The target is a DinB-like domain-containing protein from Bacillaceae.

Target sequence: MAEAIFEQLRFTRAYTLRALSSISKEVVDVIPAGFNNNIRWNAGHVLGAYEQLLYTNTGETGQLSKDFIDFFKGGTKPSDWQEEPPAYEEIITLLEQQVEQVISTYEGRLDEVIPKEMKLGSFEIKTVRDMISFNIFHEGLHTGLINGLKRSLGK

Starting binder sequence: SNAELQNEVERLYAEVPEDLTPEEYSEFMGKMFMVQILDAENSAEADEEQRELMEEMIRLLRRVRRRRQ

All structures and mutation effects described here come from computation, and none was measured experimentally.

The first candidate, Ala3→Lys in the binder's first helix, left predicted binding essentially unchanged. Alanine already lay against the target's Asp80. Lysine kept that contact and reached Thr76 too, but formed no salt bridge with the aspartate. The starting design was retained.

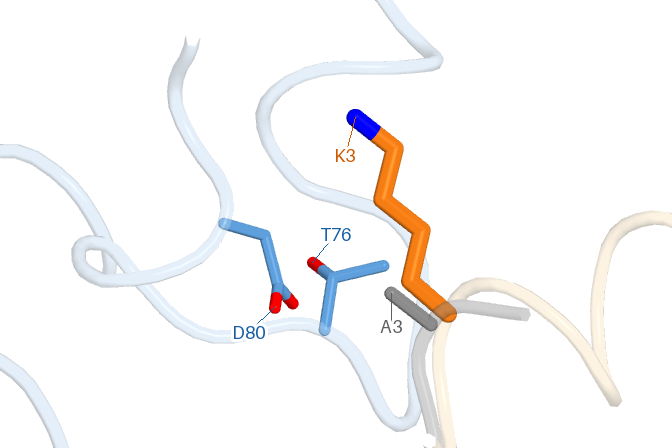
Ala3→Lys beside Thr76 and Asp80, with the old side chain in gray, the new one in orange and target residues in blue. In every panel, a dashed line is a polar contact in that particular model; the discussion ignores those that don't recur across predictions.

With Glu10→Asp/Tyr25→Glu/Phe33→Val/Asp47→Glu, computed binding went down. In the binder's second helix, Phe33 had covered a hydrophobic patch on the target, and the smaller valine lost Leu53, Ile125 and Met131. Glu25 traded tyrosine's contacts with the target's Asn57 and Met118 for a salt bridge to Lys116, while binder Glu18 lost its own bridge to that lysine. The shorter Asp10 reached target Lys73 but not Lys66. Lost hydrophobic contact plausibly outweighed the polar gains, such as Glu47's hydrogen bond to target Asn36.

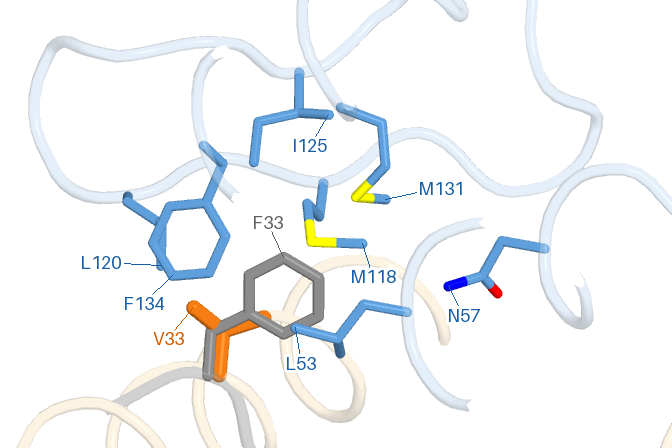
Phe33→Val among the target's Leu53, Met118, Leu120, Ile125, Met131 and Phe134.

Pro17→Leu/Glu18→Leu/Gln36→His/Ile37→Leu was computed to be strongly unfavorable. The binder could no longer be placed reliably on the target, so the new contacts are unknown. Previously, the loop residues Pro17 and Glu18 had held the target's Lys116, Gln36 had hydrogen-bonded to His45, and Ile37 had rested on Phe134, Phe137 and Leu141. Altering two separate attachment points together may have been too much.

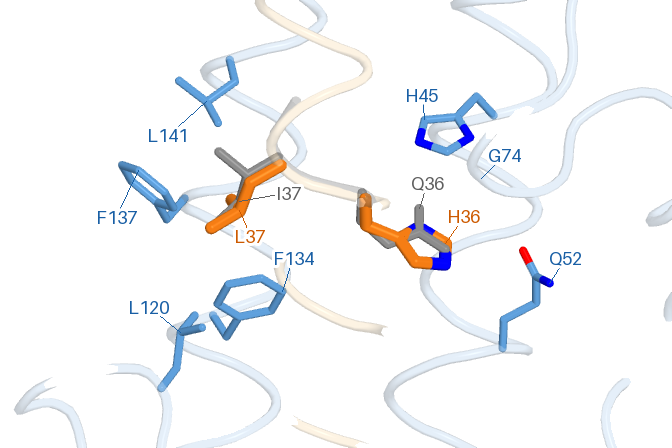
Gln36→His and Ile37→Leu near the target's His45, Phe134, Phe137 and Leu141.

Predicted binding was reduced by Ser43→Thr/Gln50→Tyr. Both binder positions had been marginal, and Thr43 made no consistent contact. Tyr50, in the third helix, hydrogen-bonded to the backbone of the target's Gly74 and Gly75. However, binder Val35 and Asp39 lost their contact with Gly74, and Ala3 left Asp80, so the ring may have displaced existing interactions.

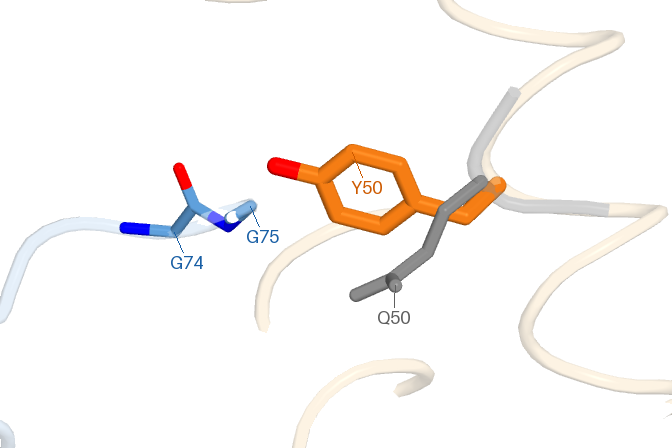
Gln50→Tyr next to the target's Gly74 and Gly75.

Gln6→Met/Gln36→Asp made no appreciable difference to predicted binding and was not kept. In the first helix, methionine leaned on the target's Lys73 as glutamine had. Asp36 gave up the hydrogen bond to target His45 and the contact with Leu53, touching His138 instead. Either both mutations mattered little or their effects cancelled.

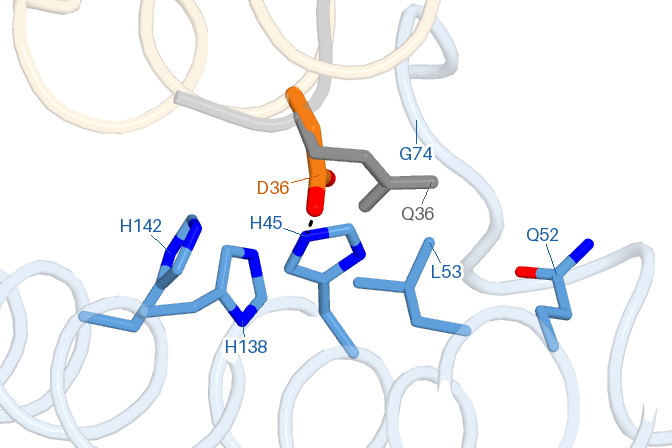
Gln36→Asp with the target's His45, Leu53, His138 and His142.

Phe33→Met was computed to be favorable and became the best design so far. Methionine kept the target's Met118, Leu120, Ile125 and Phe134 but let go of Leu53 and Met131, and the neighboring binder Met34 came to rest on Leu120. A flexible, unbranched side chain may fit this patch more comfortably than a rigid ring, while still reaching farther than valine.

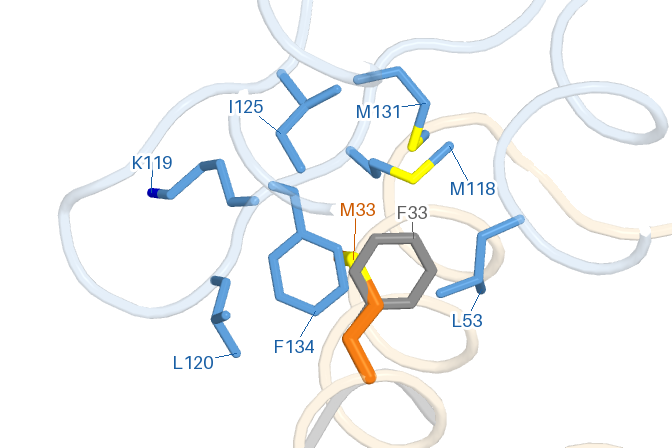
Phe33→Met amid the target's Leu53, Met118, Leu120, Ile125, Met131 and Phe134.

Computed binding fell sharply with Ser26→Gly/Ile37→Leu, both in the second helix. Serine's hydrogen bond to the backbone of target Lys119 disappeared, and glycine also tends to destabilize a helix. Leu37 retained the target's Phe134 and Phe137 but missed Leu141, and binder Met33 slipped off Met118. Either mutation could have loosened the helix's hold on this hydrophobic surface.

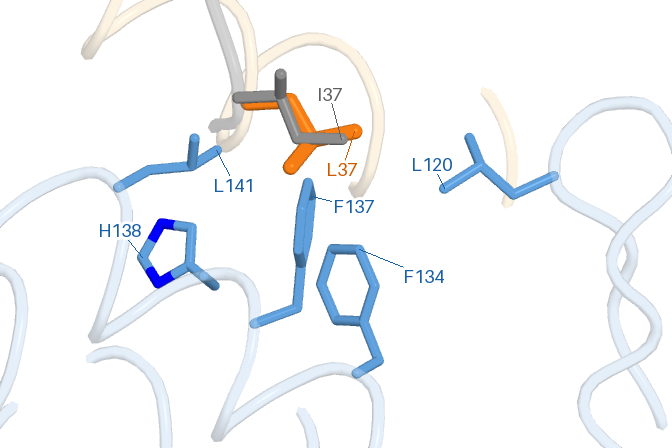
Ile37→Leu facing the target's Phe134, Phe137 and Leu141.

Gln6→Met/Ser43→Thr improved predicted binding, and both mutations were carried forward. In this background Gln6 had only grazed the target's Lys73, whereas methionine settled against it, as did binder Glu10. The hydrocarbon stem of a lysine is a reasonable partner for a nonpolar side chain. Thr43, like serine, only brushed target Asn36. The contacts point toward Met6, but neither mutation was tested alone.

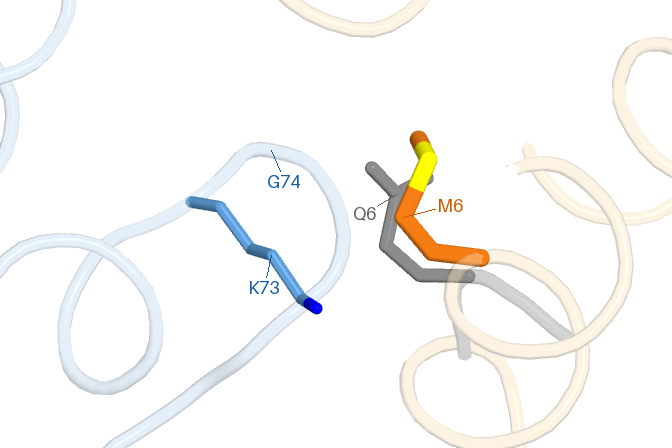
Gln6→Met beside the target's Lys73 and Gly74.

Computed binding went up with Met32→Tyr/Asp39→Gly/Glu41→Gln/Asn42→Gly, making this the best design so far. Met32 had made no lasting contact, but tyrosine hydrogen-bonded to the target's Gln52 and lay against Leu53, using both its hydroxyl and its ring. Gln41 stayed peripheral.

The glycines, near the end of the second helix and in the following loop, exchanged side-chain contacts for backbone ones. Asp39 had touched the target's Trp41, Gly74 and Gly75, and Asn42 its Phe35, Asn36, Asn37 and Leu145. Now the backbone of Gly39 bonded to target Asn37, and those of Gly42 and Thr43 to target Asn36. Removing side chains may have let the binder sit closer, although the gain cannot be assigned to any one mutation.

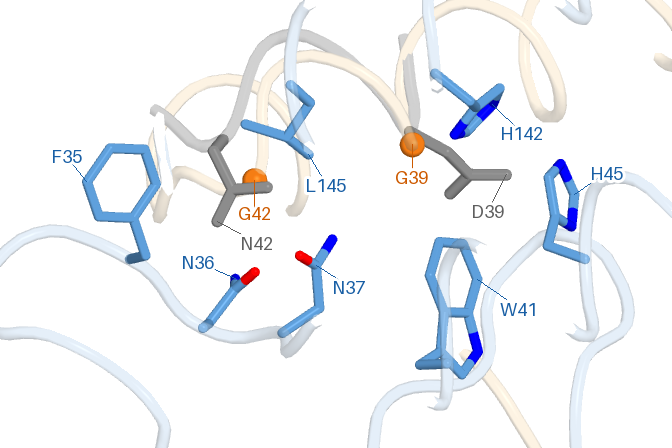
Asp39→Gly and Asn42→Gly near the target's Phe35, Asn36, Asn37, Trp41 and Leu145.

The candidate Met6→Asp/Met33→Val/Met34→Trp/Asp47→Ser greatly reduced predicted binding. Asp6 replaced nonpolar contact with the target's Lys73 by a salt bridge, while binder Asn7 lost its hydrogen bond to that lysine and Ala3 came away from Thr76 and Asp80. Val33 fell short of target Met118 and Ile125, and Trp34 found no stable partner. In the third helix, Ser47 kept a hydrogen bond to target Asn36 but could not replace aspartate's salt bridge with Lys77.

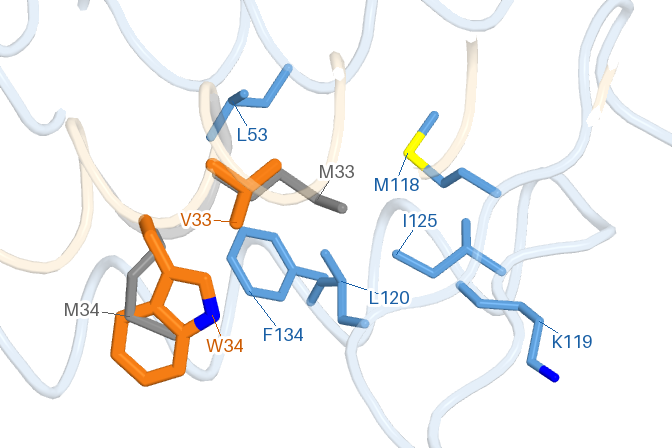
Met33→Val and Met34→Trp by the target's Met118, Leu120, Ile125 and Phe134.

Met33→Ile/Gln36→Thr was computed to be unfavorable. Like valine, isoleucine held the target's Leu120 and Phe134 but not Met118 or Ile125. Thr36 stayed against target His45 and His138, yet lost glutamine's hydrogen bond to the Gly74 backbone, and its own backbone bonded to His45 instead of His138 and His142. Binder Ile37 also lost Phe137 and Leu141. These shorter, β-branched residues may have lacked the reach to seat the helix as before.

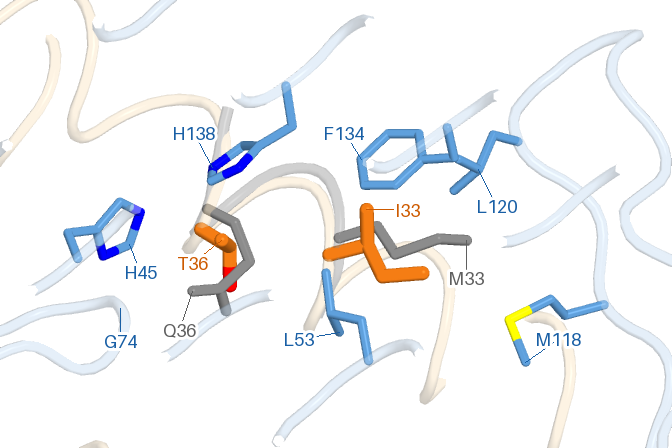
Met33→Ile and Gln36→Thr with the target's His45, Gly74, Met118, Leu120, Phe134 and His138.

Glu10→Leu lowered computed binding. Leucine still touched the target's Lys73 and removed a like-charge pairing with Asp70, but it gave up the salt bridge to the lysine. That attraction was apparently worth more than the relief from repulsion.

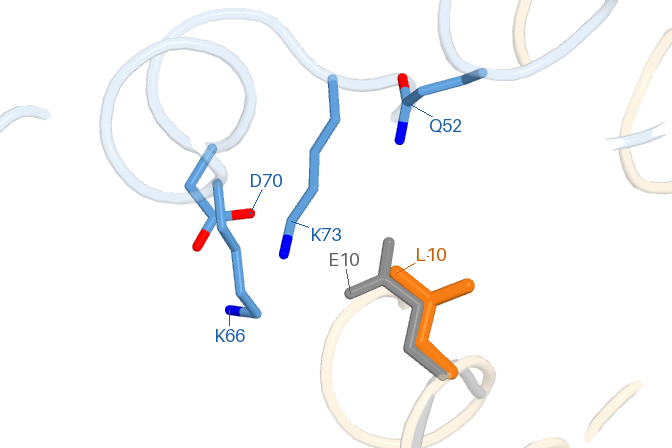
Glu10→Leu near the target's Lys66, Asp70 and Lys73.

Predicted binding also dropped with Met54→His, in the third helix. Both side chains only skimmed the target's Gly75, and the one loss was between binder Ala3 and target Asp80. The contacts do not really explain this result.

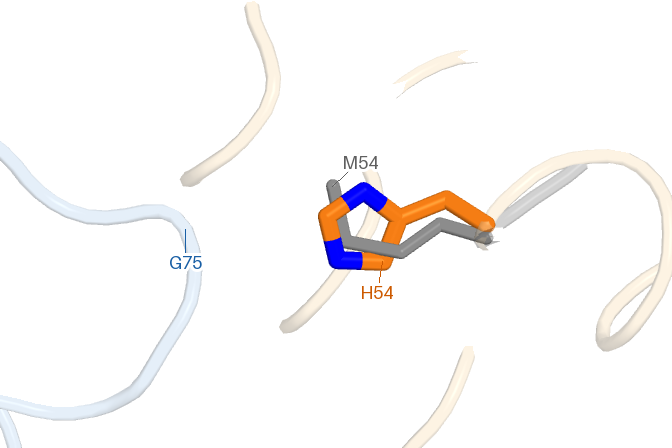
Met54→His beside the target's Gly75.

Met6→Glu was computed to be unfavorable. Glutamate stayed against the target's Lys73 and added a salt bridge, but binder Glu10 no longer lay along that lysine and Ala3 lost Thr76. With Glu10 already paired to Lys73, a second acid one helical turn away may have competed with it, at the cost of methionine's nonpolar surface.

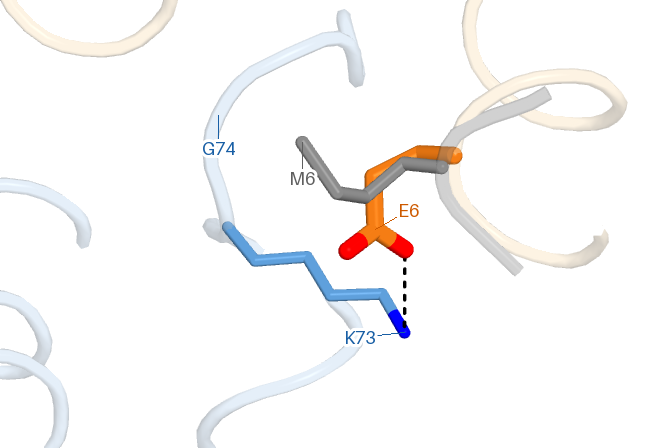
Met6→Glu next to the target's Lys73 and Gly74.

With Met33→Ile/Gln41→Ile, predicted binding was reduced. Position 41 remained only faintly in touch with the target's Phe35 and Leu145. Ile33 again missed target Met118 and Ile125, binder Ile37 again lost Phe137, and the backbone of Gln36 lost its bond to His138. The repeated pattern suggests that position 33 was responsible, without proving it.

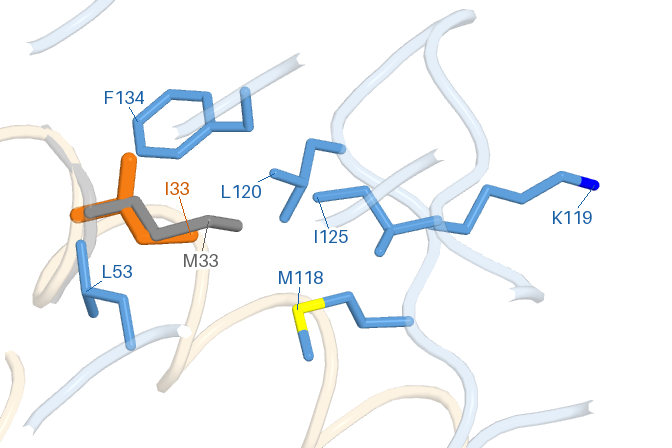
Met33→Ile among the target's Met118, Leu120, Ile125 and Phe134.

Gly39→Ile sent computed binding down steeply. Isoleucine touched the target's Trp41, Gly74 and His142, but the backbone hydrogen bond to Asn37 was gone. Binder Val35 lost Gly74, Gln36 lost its contact with His45, and Ala3 left Asp80. Aspartate had fitted here in earlier designs, but in this arrangement a bulky, branched side chain probably acted as a wedge.

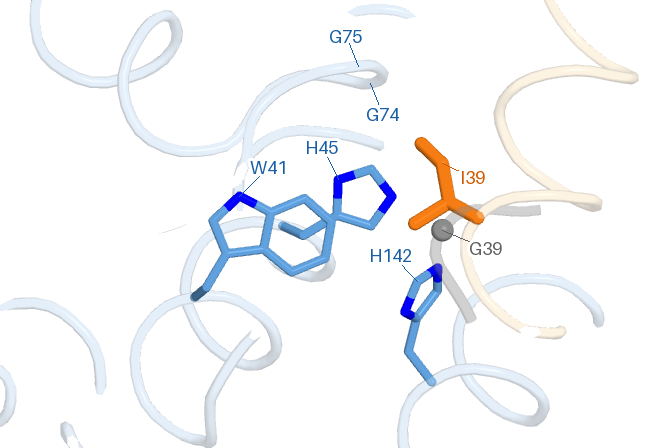
Gly39→Ile with the target's Trp41, His45, Gly74 and His142.

Glu18→Thr/Val35→Lys/Asp47→Glu/Met54→Ile was computed to be highly unfavorable. Thr18 lost the salt bridge to the target's Lys116, and Lys35 barely reached Gly74, against which valine had nestled. Glu47 preserved aspartate's interactions with target Asn36 and Lys77, while Ile54 drifted from a marginal contact with Gly75. Binder Met6 also left Lys73. Positions 18 and 35 are plausible culprits, though their effects were not separated.

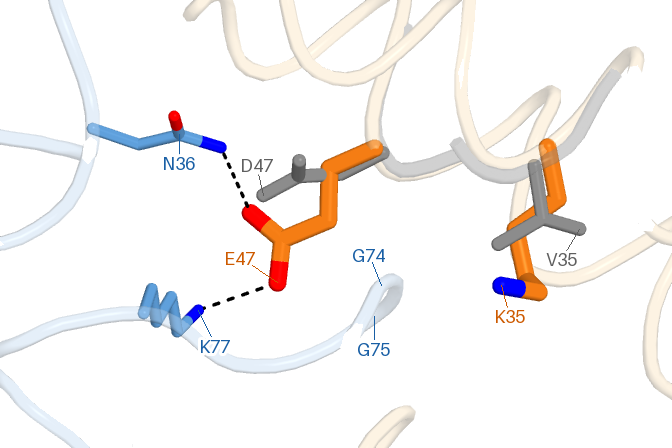
Val35→Lys and Asp47→Glu near the target's Asn36, Gly74, Gly75 and Lys77.

Predicted binding was severely reduced by Ala3→Arg/Ile37→Tyr/Gly39→Leu/Thr43→Ser, and no dependable bound arrangement emerged. Ala3 had sat against the target's Thr76 and Asp80, Ile37 against Phe134, Phe137 and Leu141, and the backbones of Gly39 and Thr43 had bonded to Asn37 and Asn36. Crowding at 37 and 39 is a reasonable guess, given the earlier result with Ile39.

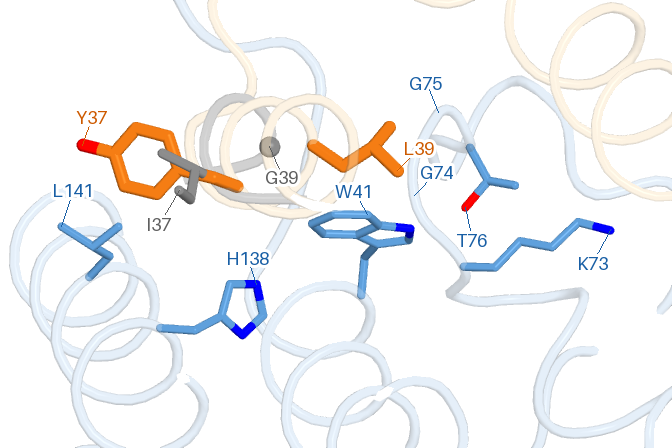
Ile37→Tyr and Gly39→Leu laid onto the earlier design's pose, with the target's Trp41, Gly74, His138 and Leu141.

Gln41→Glu left computed binding about level and was not adopted. Both side chains made only glancing contact with the target's Phe35 and Leu145. This reversion suggests that Glu41→Gln had contributed little to the earlier four-mutation gain.

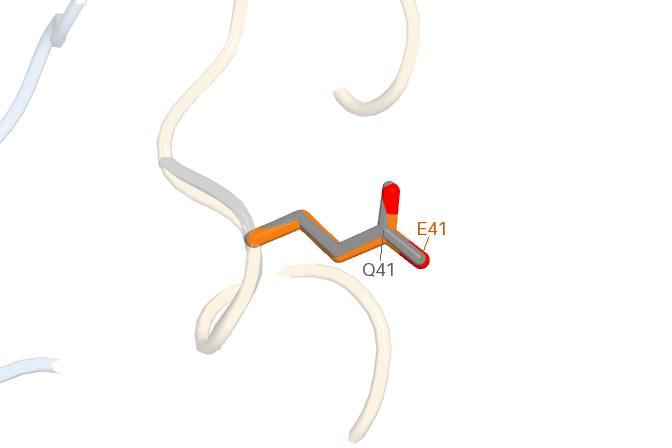
Gln41→Glu, with no target residue close enough to be drawn.

The best design overall carried Gln6→Met/Met32→Tyr/Phe33→Met/Asp39→Gly/Glu41→Gln/Asn42→Gly/Ser43→Thr. Its predicted binding was far better than that of the starting design, and its interface was modelled with confidence.

Final binder sequence: SNAELMNEVERLYAEVPEDLTPEEYSEFMGKYMMVQILGAQGTAEADEEQRELMEEMIRLLRRVRRRRQ

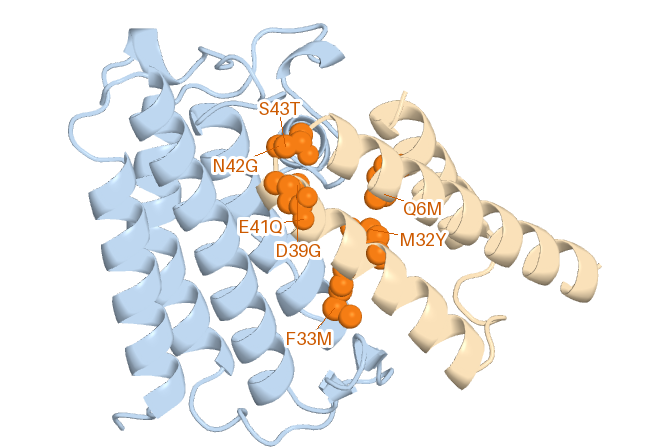
The whole final complex, with the target in pale blue, the binder in pale orange and side chains that differ from the start as orange spheres.

The predictions favor a binder whose second helix fits closely against this target's hydrophobic surface. That means a long, flexible methionine at 33 for the target's Met118, Leu120, Ile125 and Phe134, and isoleucine at 37 for Phe134, Phe137 and Leu141. Tyr32 adds contact with target Gln52 and Leu53, Val35 rests on Gly74, and Gln36 lies against His45 and His138. Glycines at 39 and 42 suit backbone hydrogen bonding to the target's Asn37 and Asn36.

Around this core, the favored design pairs binder Glu10, Glu18 and Asp47 with the target's Lys73, Lys116 and Lys77, respectively, and keeps the hydrogen bonds from Tyr25 to Asn57 and from Ser26 to the Lys119 backbone. Position 6 does better with methionine than with another acid, while lysine at 3 and glutamate at 41 made little difference.

The clearest things to avoid are bulk at 39, a nonpolar residue at 10, glutamate at 6 and, for unclear reasons, histidine at 54. β-Branched residues at 33 and replacements for Ile37 also look risky, although they appeared only in combinations. Added contacts and salt bridges were not reliably favorable in these predictions, especially when neighboring residues lost their hold on the target.